Reading an antibody interface on acylphosphatase

A lone tryptophan sits on a strand at this site on Pseudomonas aeruginosa acylphosphatase, among charged side chains and a glycine-containing loop. The binder is an antibody Fv. All structures and binding outcomes here come from computation rather than measurement.

Target sequence: MARICLHAYVGGRVQGVGFRQATREEADRLELDGWVRNLDDGRVEVVWEGEEDRAKALERWLGRGPRHAEVSAVEVEQMPLQGIAGFVVRR

Starting binder: VH: EVQLVQSGAEVKKPGESLKISCKGSGYNLADLFFGWVRQMPGKGLEWMGIIAPRNSRTRYSPSFQGQVTISADKSITTAYLQWSSLKASDTAMYYCARADGSRGPGEFDLWGQGTLVTVSS VL: DIVMTQTPLSSPVTLGQPASISCRSSQSLYVFDRDPELSWLQQRPGQPPRLLIYEVSNRASGVPDRFSGSGAGTDFTLKISRVEAEDVGVYYCMQSTRVPYTFGGGTKVEIK

Backbone model:
């Protein structure tokens, strides 16, 4: 199974709705490493890496988000593997 | 006050098993990582691995993969390092360290006092 | 694996004078849109390591302002503006940007 690293900007009503914590929980379930943070412009930024099918599953989940999120855009790109250990909520 | 307290020094023979511990106290720990670091006598520091107690996911240095087991019990905020069969070359000081993942998962901002392991016949 | 190379190996310094320690990585530690996870640790004689600097240039809590870090890419520096007696010990750089995490070989700072 190939490991890949993905980077995304998530737009919409995505801050103040538990988005970062929900992303970490989903990444834990999918056994992905990386991080998630809020940006000053109202977006959420996510970097994640792991087994390709699981990494793509998180990408799909980001389009929905947690119960009270209203996701309007997910801009995704693939990056070189970062070698990240664990998944964290960044400030 | 936040502290890491490691189990006491060990004197063992080759072939014996060993499990040493590192207990945190005073933590509220959603983002905690524990790391283990070896320091052989008179030598520098070597990263052995890291564990997130919340989900028990572990990453090992290739030099230590298959040589040790890193585990954690999140209910008591304790990380463990264990060997199934010690060698004389395992004689070293072993440090645990904590990372607050909110600043970076490898930022070891608190260190235990160390556990000296001596393996000799 | 990223090899971290420290120079000098030993830095004898007159009390009150500056010291400078170099750390070079075998690969760029560049991380998209943030500072690399490059730390400096101090290990005083007989003591566990202590975090001095994280993310290249940020002083850890309780670290005096005579300690400063700088650098980018593959080249990083720890400076002590005025060495005090309590600064004797071995200093390590550490990268945790990529697994496996790796340390430099250490620099011994001592008073001459």
């Amino acid at each position: 199974m190939a490991r890949i690293c993905l980077h995304a900007y998530v737009g919409g009503r995505v801050q103040g709705v538990g988005f970062r914590q929900a992303t970490r929980e989903e990444a834990d379930r999918l056994e992905l490493d990386g991080w998630v943070r809020n940006l000053d412009d109202g977006r959420v930024e996510v970097v994640w890496e792991g087994e390709e099918d699981r990494a793509k599953a998180l990408e799909r989940w980001l389009g929905r988000g947690p119960r009270h999120a209203e996701v309007s855009a997910v801009e995704v790109e693939q990056m070189p593997l970062q070698g990240i250990a664990g998944f964290v909520v960044r400030r | 006050e936040v502290q890491l307290v490691q189990s006491g020094a060990e004197v063992k023979k080759p072939g014996e098993s060993l499990k040493i511990s590192c207990k945190g106290s005073g933590y509220n720990l959603a983002d905690l990582f524990f790391g283990w670091v070896r320091q052989m006598p008179g030598k520098g520091l070597e990263w052995m691995g890291i564990i997130a107690p919340r989900n028990s996911r572990t990453r090992y240095s290739p030099s230590f993969q298959g040589q040790v087991t890193i585990s954690a019990d999140k209910s008591i905020t304790t990380a463990y390092l264990q060997w199934s069969s010690l060698k004389a070359s395992d004689t070293a000081m072993y440090y645990c360290a904590r990372a607050d993942g909110s600043r970076g998962p490898g930022e070891f901002d608190l260190w235990g006092q160390g556990t000296l392991v001596t393996v000799s016949s | 694996d990223i090899v971290m190379t420290q120079t000098p190996l030993s830095s004898p310094v007159t009390l009150g004078q500056p010291a400078s320690i170099s750390c070079r990585s075998s690969q760029s530690l560049y991380v998209f849109d943030r500072d690399p996870e490059l730390s400096w640790l101090q290990q005083r004689p007989g003591q566990p390591p202590r975090l001095l600097i994280y993310e290249v240039s940020n002083r850890a809590s309780g670290v005096p302002d005579r300690f400063s870090g700088s650098g980018a890419g593959t080249d990083f520096t720890l400076k002590i503006s005025r060495v005090e007696a309590e600064d004797v010990g071995v200093y390590y750089c550490m990268q945790s940007t990529r697994v496996p995490y790796t340390f430099g070989g250490g620099t011994k700072v001592e008073i001459k």

Numbering runs sequentially along each chain rather than following an antibody scheme. Binder residues are marked heavy-chain or light-chain, and all others are the target's. Each variant is built on the incumbent, the best design so far, and compared with it.

Q: How is heavy-chain Ala30→Glu expected to bind relative to the incumbent?

A: Likely comparably, so the starting design stays. In CDR-H1, alanine only grazes target Arg24, while glutamate makes a salt bridge and a backbone hydrogen bond to it. The cost of shedding water from the charges may cancel the gain.

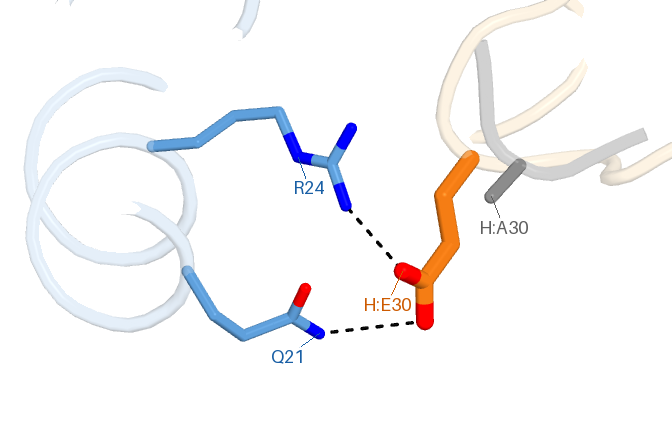
Heavy-chain Ala30→Glu near target Gln21 and Arg24, with the old side chain gray, the new one orange and target residues blue. Each close-up shows one of several predicted models, with close polar atoms joined by dashes; a bond that most other predictions lack is treated as absent in the text.

Q: What follows from heavy-chain Ser102→Gly with light-chain Tyr101→Leu?

A: Greatly reduced predicted binding. The CDR-H3 serine brushes target Val89, Arg90 and Arg91, and the CDR-L3 tyrosine brushes Ala85. The variant cannot be placed reliably, and such faint contacts do not explain the loss. Altered loop shape is one possibility.

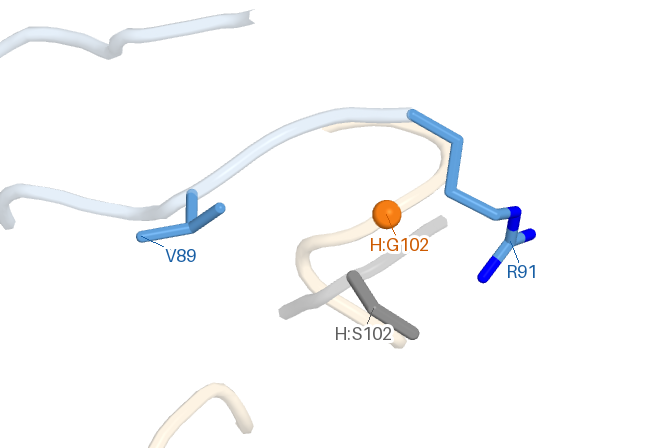
Heavy-chain Ser102→Gly near target Val89 and Arg91.

Q: Is heavy-chain Arg57→Asn with light-chain Arg98→His a favourable change?

A: No, it is predicted to be very unfavourable. The CDR-H2 arginine forms a salt bridge with target Asp33 and hydrogen bonds to the Glu31 and Leu32 backbone, while the CDR-L3 arginine bonds to the Gln82 backbone. Shorter, largely neutral replacements probably cannot do this work, though no dependable model shows where they sit.

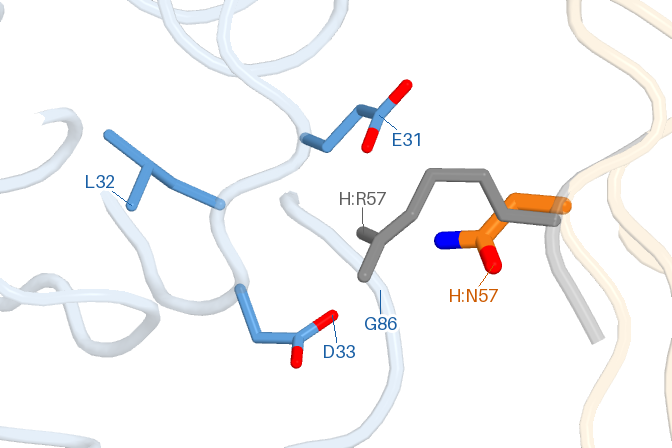
Heavy-chain Arg57→Asn near target Glu31, Leu32 and Asp33.

Q: Does heavy-chain Arg54→Asn with heavy-chain Ser102→Asp reduce affinity?

A: Yes, predicted affinity falls sharply. This CDR-H2 arginine pairs with target Asp28, lies against Arg24 and hydrogen bonds to the Phe87 backbone. Losing it is a plausible cause, but the new binding geometry is uncertain and the CDR-H3 aspartate may contribute.

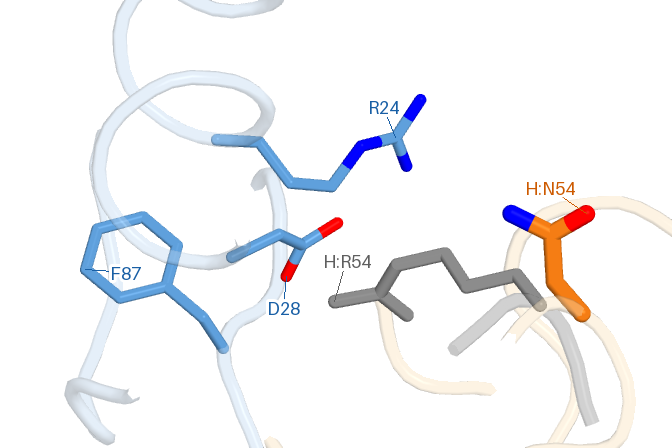
Heavy-chain Arg54→Asn, laid onto the earlier design's pose, near target Arg24, Asp28 and Phe87.

Q: What is expected of heavy-chain Arg54→Glu with light-chain Glu55→Arg?

A: Binding is likely impaired. The first substitution puts an acid where arginine pairs with target Asp28, which suggests repulsion. The second reverses a CDR-L2 charge that has no lasting target contact in the incumbent. No trustworthy pose emerges, and the two effects cannot be separated.

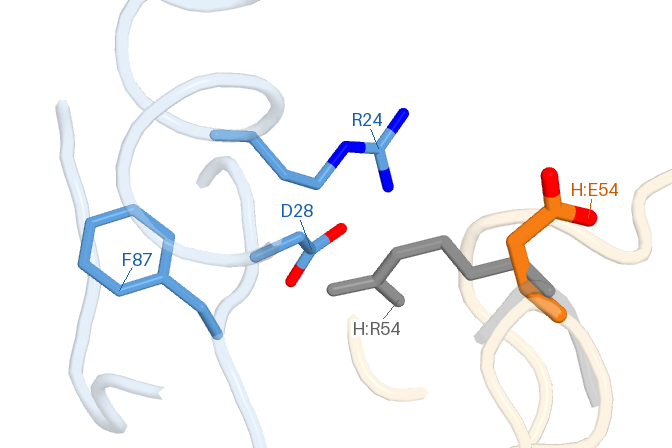
Heavy-chain Arg54→Glu near target Arg24, Asp28 and Phe87.

Q: What is the consequence of light-chain Phe32→Leu?

A: Greatly enhanced predicted binding, making this the new incumbent. In CDR-L1, phenylalanine rests against target His7 alone, whereas leucine reaches His7, Trp35 and Met79. Light-chain Arg34 also settles against Trp35. A smaller, branched side chain seems to fit this largely nonpolar patch better than a flat ring.

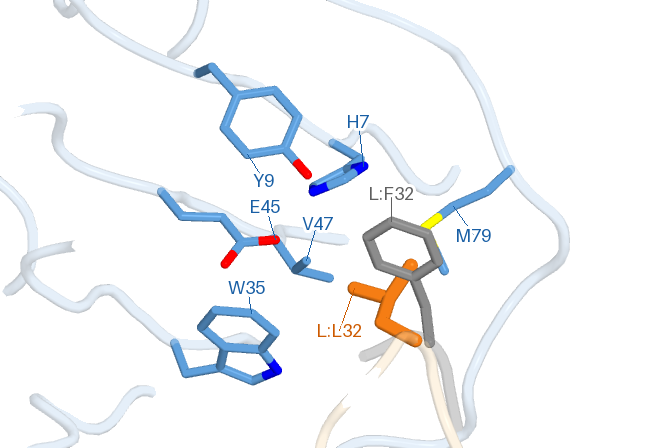
Light-chain Phe32→Leu among target residues including His7, Trp35 and Met79.

Q: Could light-chain Val99→Leu be called favourable?

A: No, it is computed to be unfavourable. Both CDR-L3 residues touch target Gly83 and Ala85 and share a main-chain hydrogen bond with Gly83. Elsewhere, heavy-chain Pro105 gains contact with Ala85, but heavy-chain Arg59 loses it, and heavy-chain hydrogen bonds to target Arg24 and Glu31 disappear. The extra bulk may nudge the heavy chain out of position.

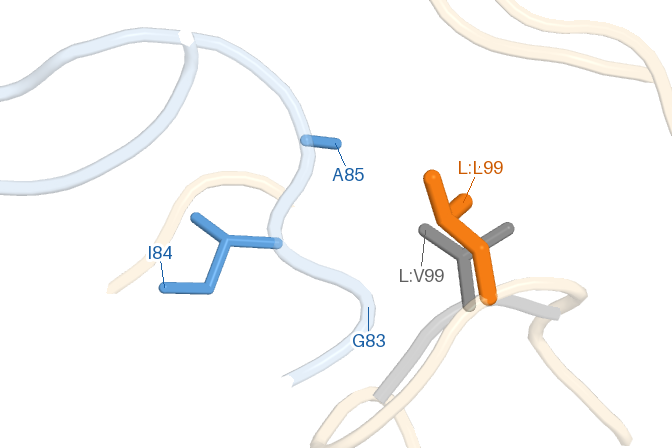
Light-chain Val99→Leu near target Gly83, Ile84 and Ala85.

Q: Does heavy-chain Asn28→Ile with light-chain Asp35→Pro lower affinity?

A: No, it raises predicted affinity, and both substitutions are kept. Neither position, in CDR-H1 and CDR-L1 respectively, holds a target contact before or after. However, light-chain Val31 now meets target Gln82, light-chain Arg98 gains a hydrogen bond to it, and light-chain Asp33 pairs with target Arg37, while a few other contacts lapse. The benefit looks indirect, perhaps through proline stiffening its loop, but neither substitution is tested alone.

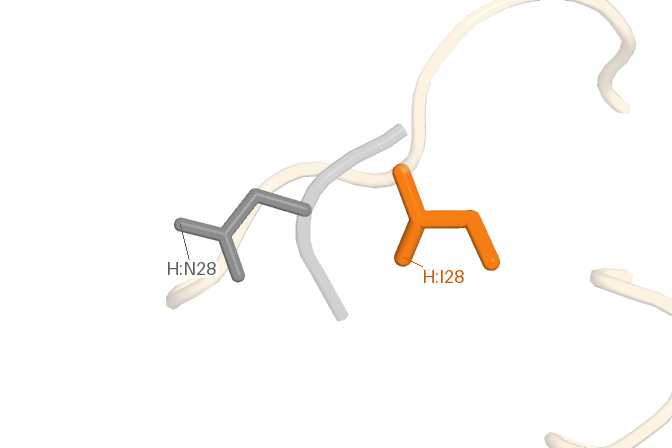
Heavy-chain Asn28→Ile, with the old binder laid onto the new pose and no target residue close enough to draw.

Q: How should heavy-chain Ala52→Leu with heavy-chain Arg103→Trp compare with the incumbent?

A: Binding is likely improved, and both are carried forward. In CDR-H2, leucine just reaches target Gly86 and Phe87, which alanine does not. In CDR-H3, an arginine skimming target Arg90 gives way to a tryptophan lying against Arg91. Heavy-chain Asp31 also gains contacts with Arg24, Val88 and Val89, although hydrogen bonds to Gln82 are lost. Filling space and removing a positive charge near target arginines could both help.

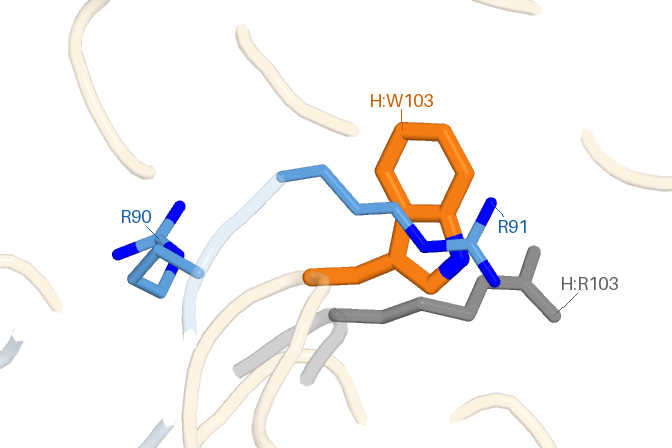
Heavy-chain Arg103→Trp near target Arg90 and Arg91.

Q: What does heavy-chain Leu52→Phe do to binding?

A: Predicted binding is greatly reduced. The ring presses on target Gly86, which leucine only brushes, while heavy-chain Asp31 loses its packing against Arg24 and heavy-chain Arg59 its packing against Ala85. There appears to be room for leucine here, but an aromatic ring may prop the interface open.

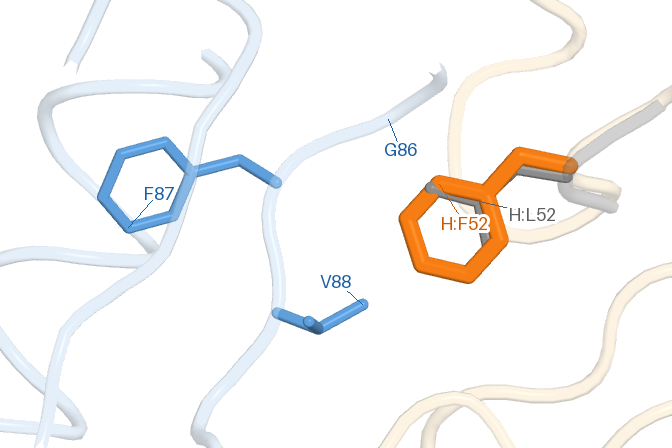
Heavy-chain Leu52→Phe near target Gly86, Phe87 and Val88.

Q: Is heavy-chain Trp103→Asp favourable?

A: It is predicted to be neutral, so tryptophan stays. Aspartate still lies against target Arg91 and adds a salt bridge to it, while contacts elsewhere with Arg24 and Leu81 drop away. That arginine seems to accept either a broad ring or an opposite charge.

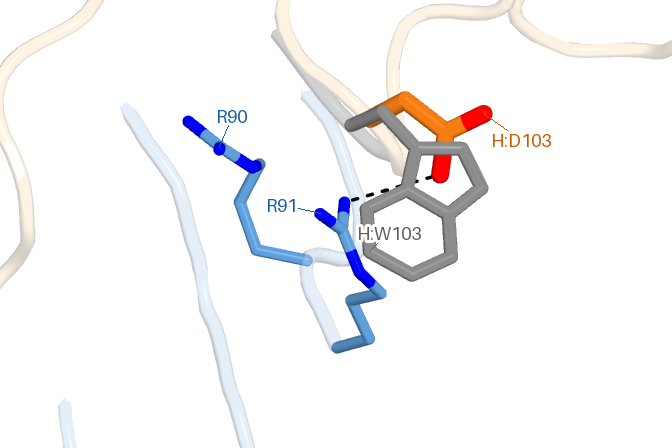
Heavy-chain Trp103→Asp near target Arg90 and Arg91.

Q: Does heavy-chain Trp103→Leu with light-chain Val99→Ser reduce affinity?

A: Yes, modelled affinity drops. Leucine makes a backbone hydrogen bond to target Arg90 but gives up the packing against Arg91, and heavy-chain Ser102 loses its own bond to Arg90. The new serine preserves valine's contacts with Gly83. Lost packing may be responsible, though either substitution could matter.

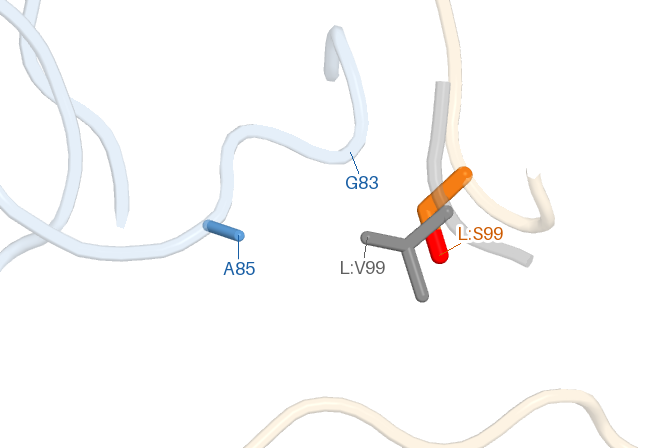
Light-chain Val99→Ser near target Gly83 and Ala85.

Q: How is heavy-chain Arg59→Lys expected to fare?

A: Binding is likely comparable, and arginine remains. In CDR-H2, lysine keeps the salt bridge to target Asp33 and the contact with Ala85, but lacks the hydrogen bond to the Ile84 backbone. Positive charge may matter more than that bond, although new contacts elsewhere with Ala85 and Arg91 could compensate.

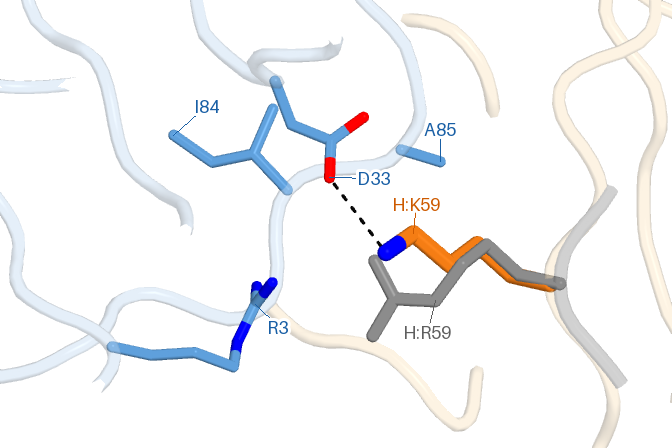
Heavy-chain Arg59→Lys near target Arg3, Asp33, Ile84 and Ala85.

Q: What results from heavy-chain Ser102→Glu with light-chain Arg98→Gln?

A: Essentially unaltered predicted binding, so neither is kept. Glutamate retains serine's backbone hydrogen bonds to target Arg90 and Arg91 and adds packing against both. Glutamine trades arginine's contacts with Leu81 and Gln82 for one with Gly83. Both changes may be harmless, or they may offset each other.

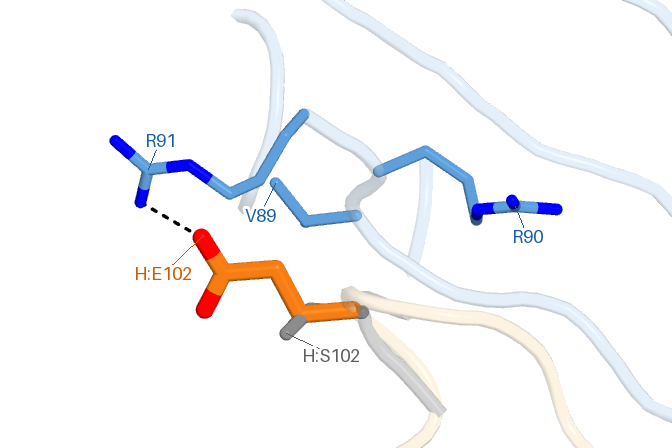
Heavy-chain Ser102→Glu near target Val89, Arg90 and Arg91.

Q: Would heavy-chain Phe33→Met with light-chain Leu32→Asn be favourable?

A: No, the prediction is unfavourable. The CDR-H1 phenylalanine covers target Ala85, Gly86 and Val88, whereas methionine covers only Ala85. Asparagine merely grazes His7, Val47 and Met79, losing leucine's contact with Trp35. Thinner nonpolar packing at either patch could explain the decline.

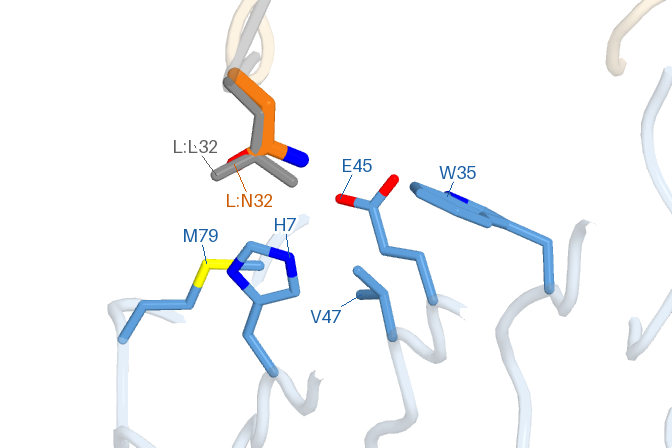
Light-chain Leu32→Asn among target residues including His7, Trp35, Val47 and Met79.

Q: Does heavy-chain Asp31→Trp with heavy-chain Arg54→Ser lower affinity?

A: Yes, computed affinity falls steeply. Tryptophan lies along target Arg24, Glu25 and Asp28, but forfeits aspartate's salt bridge to Arg24 and its bond to the Val89 backbone. Serine replaces arginine's salt bridge to Asp28 with a hydrogen bond and no longer reaches Phe87. New packing apparently cannot make up for the charge pairs lost on this helix.

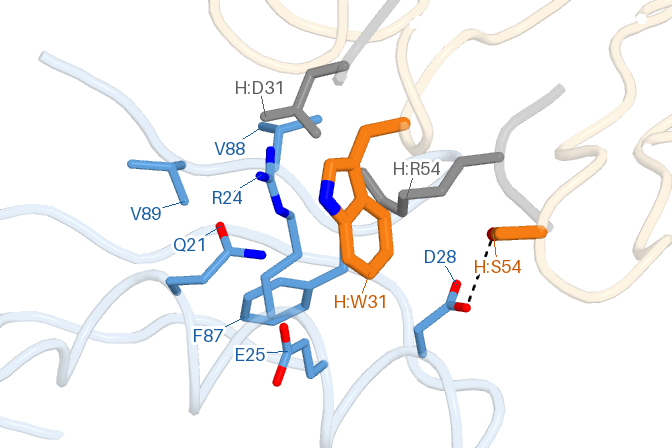
Heavy-chain Asp31→Trp and heavy-chain Arg54→Ser near target residues including Arg24, Glu25, Asp28 and Phe87.

The best design overall carries heavy-chain Asn28→Ile, Ala52→Leu and Arg103→Trp, together with light-chain Phe32→Leu and Asp35→Pro. It is predicted to bind far better than the start, and its interface is modelled with confidence.

Final binder: VH: EVQLVQSGAEVKKPGESLKISCKGSGYILADLFFGWVRQMPGKGLEWMGIILPRNSRTRYSPSFQGQVTISADKSITTAYLQWSSLKASDTAMYYCARADGSWGPGEFDLWGQGTLVTVSS VL: DIVMTQTPLSSPVTLGQPASISCRSSQSLYVLDRPPELSWLQQRPGQPPRLLIYEVSNRASGVPDRFSGSGAGTDFTLKISRVEAEDVGVYYCMQSTRVPYTFGGGTKVEIK

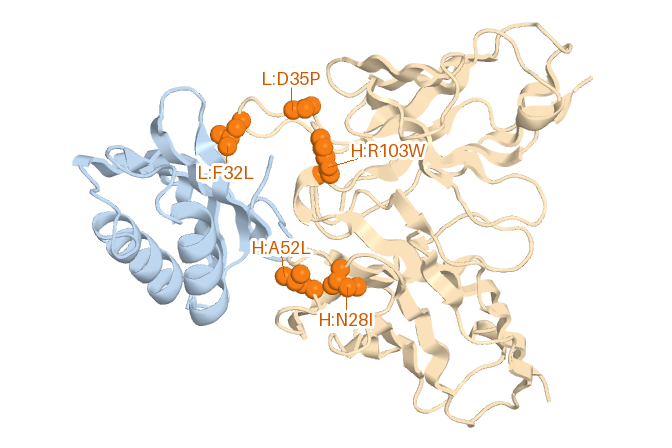
The whole final complex, with the target pale blue, the binder pale orange and side chains that differ from the start as orange spheres.

The predictions favour a binder that matches this target's charges: heavy-chain Asp31 against target Arg24, heavy-chain Arg54 against target Asp28, and heavy-chain Arg57 plus arginine or lysine at heavy-chain position 59 against target Asp33. Light-chain acids meet target Arg37 and Arg90 in the final model, though none is tested alone.

They also favour well-sized packing residues: leucine at light-chain position 32 for target His7, Trp35 and Met79, and heavy-chain Phe33, heavy-chain Leu52 and light-chain Val99 along the target stretch from Gly83 to Val88. Tryptophan or aspartate at heavy-chain position 103 suits target Arg91. They argue against phenylalanine at light-chain position 32 or heavy-chain position 52, leucine at light-chain position 99, and combinations that strip positive charge from CDR-H2.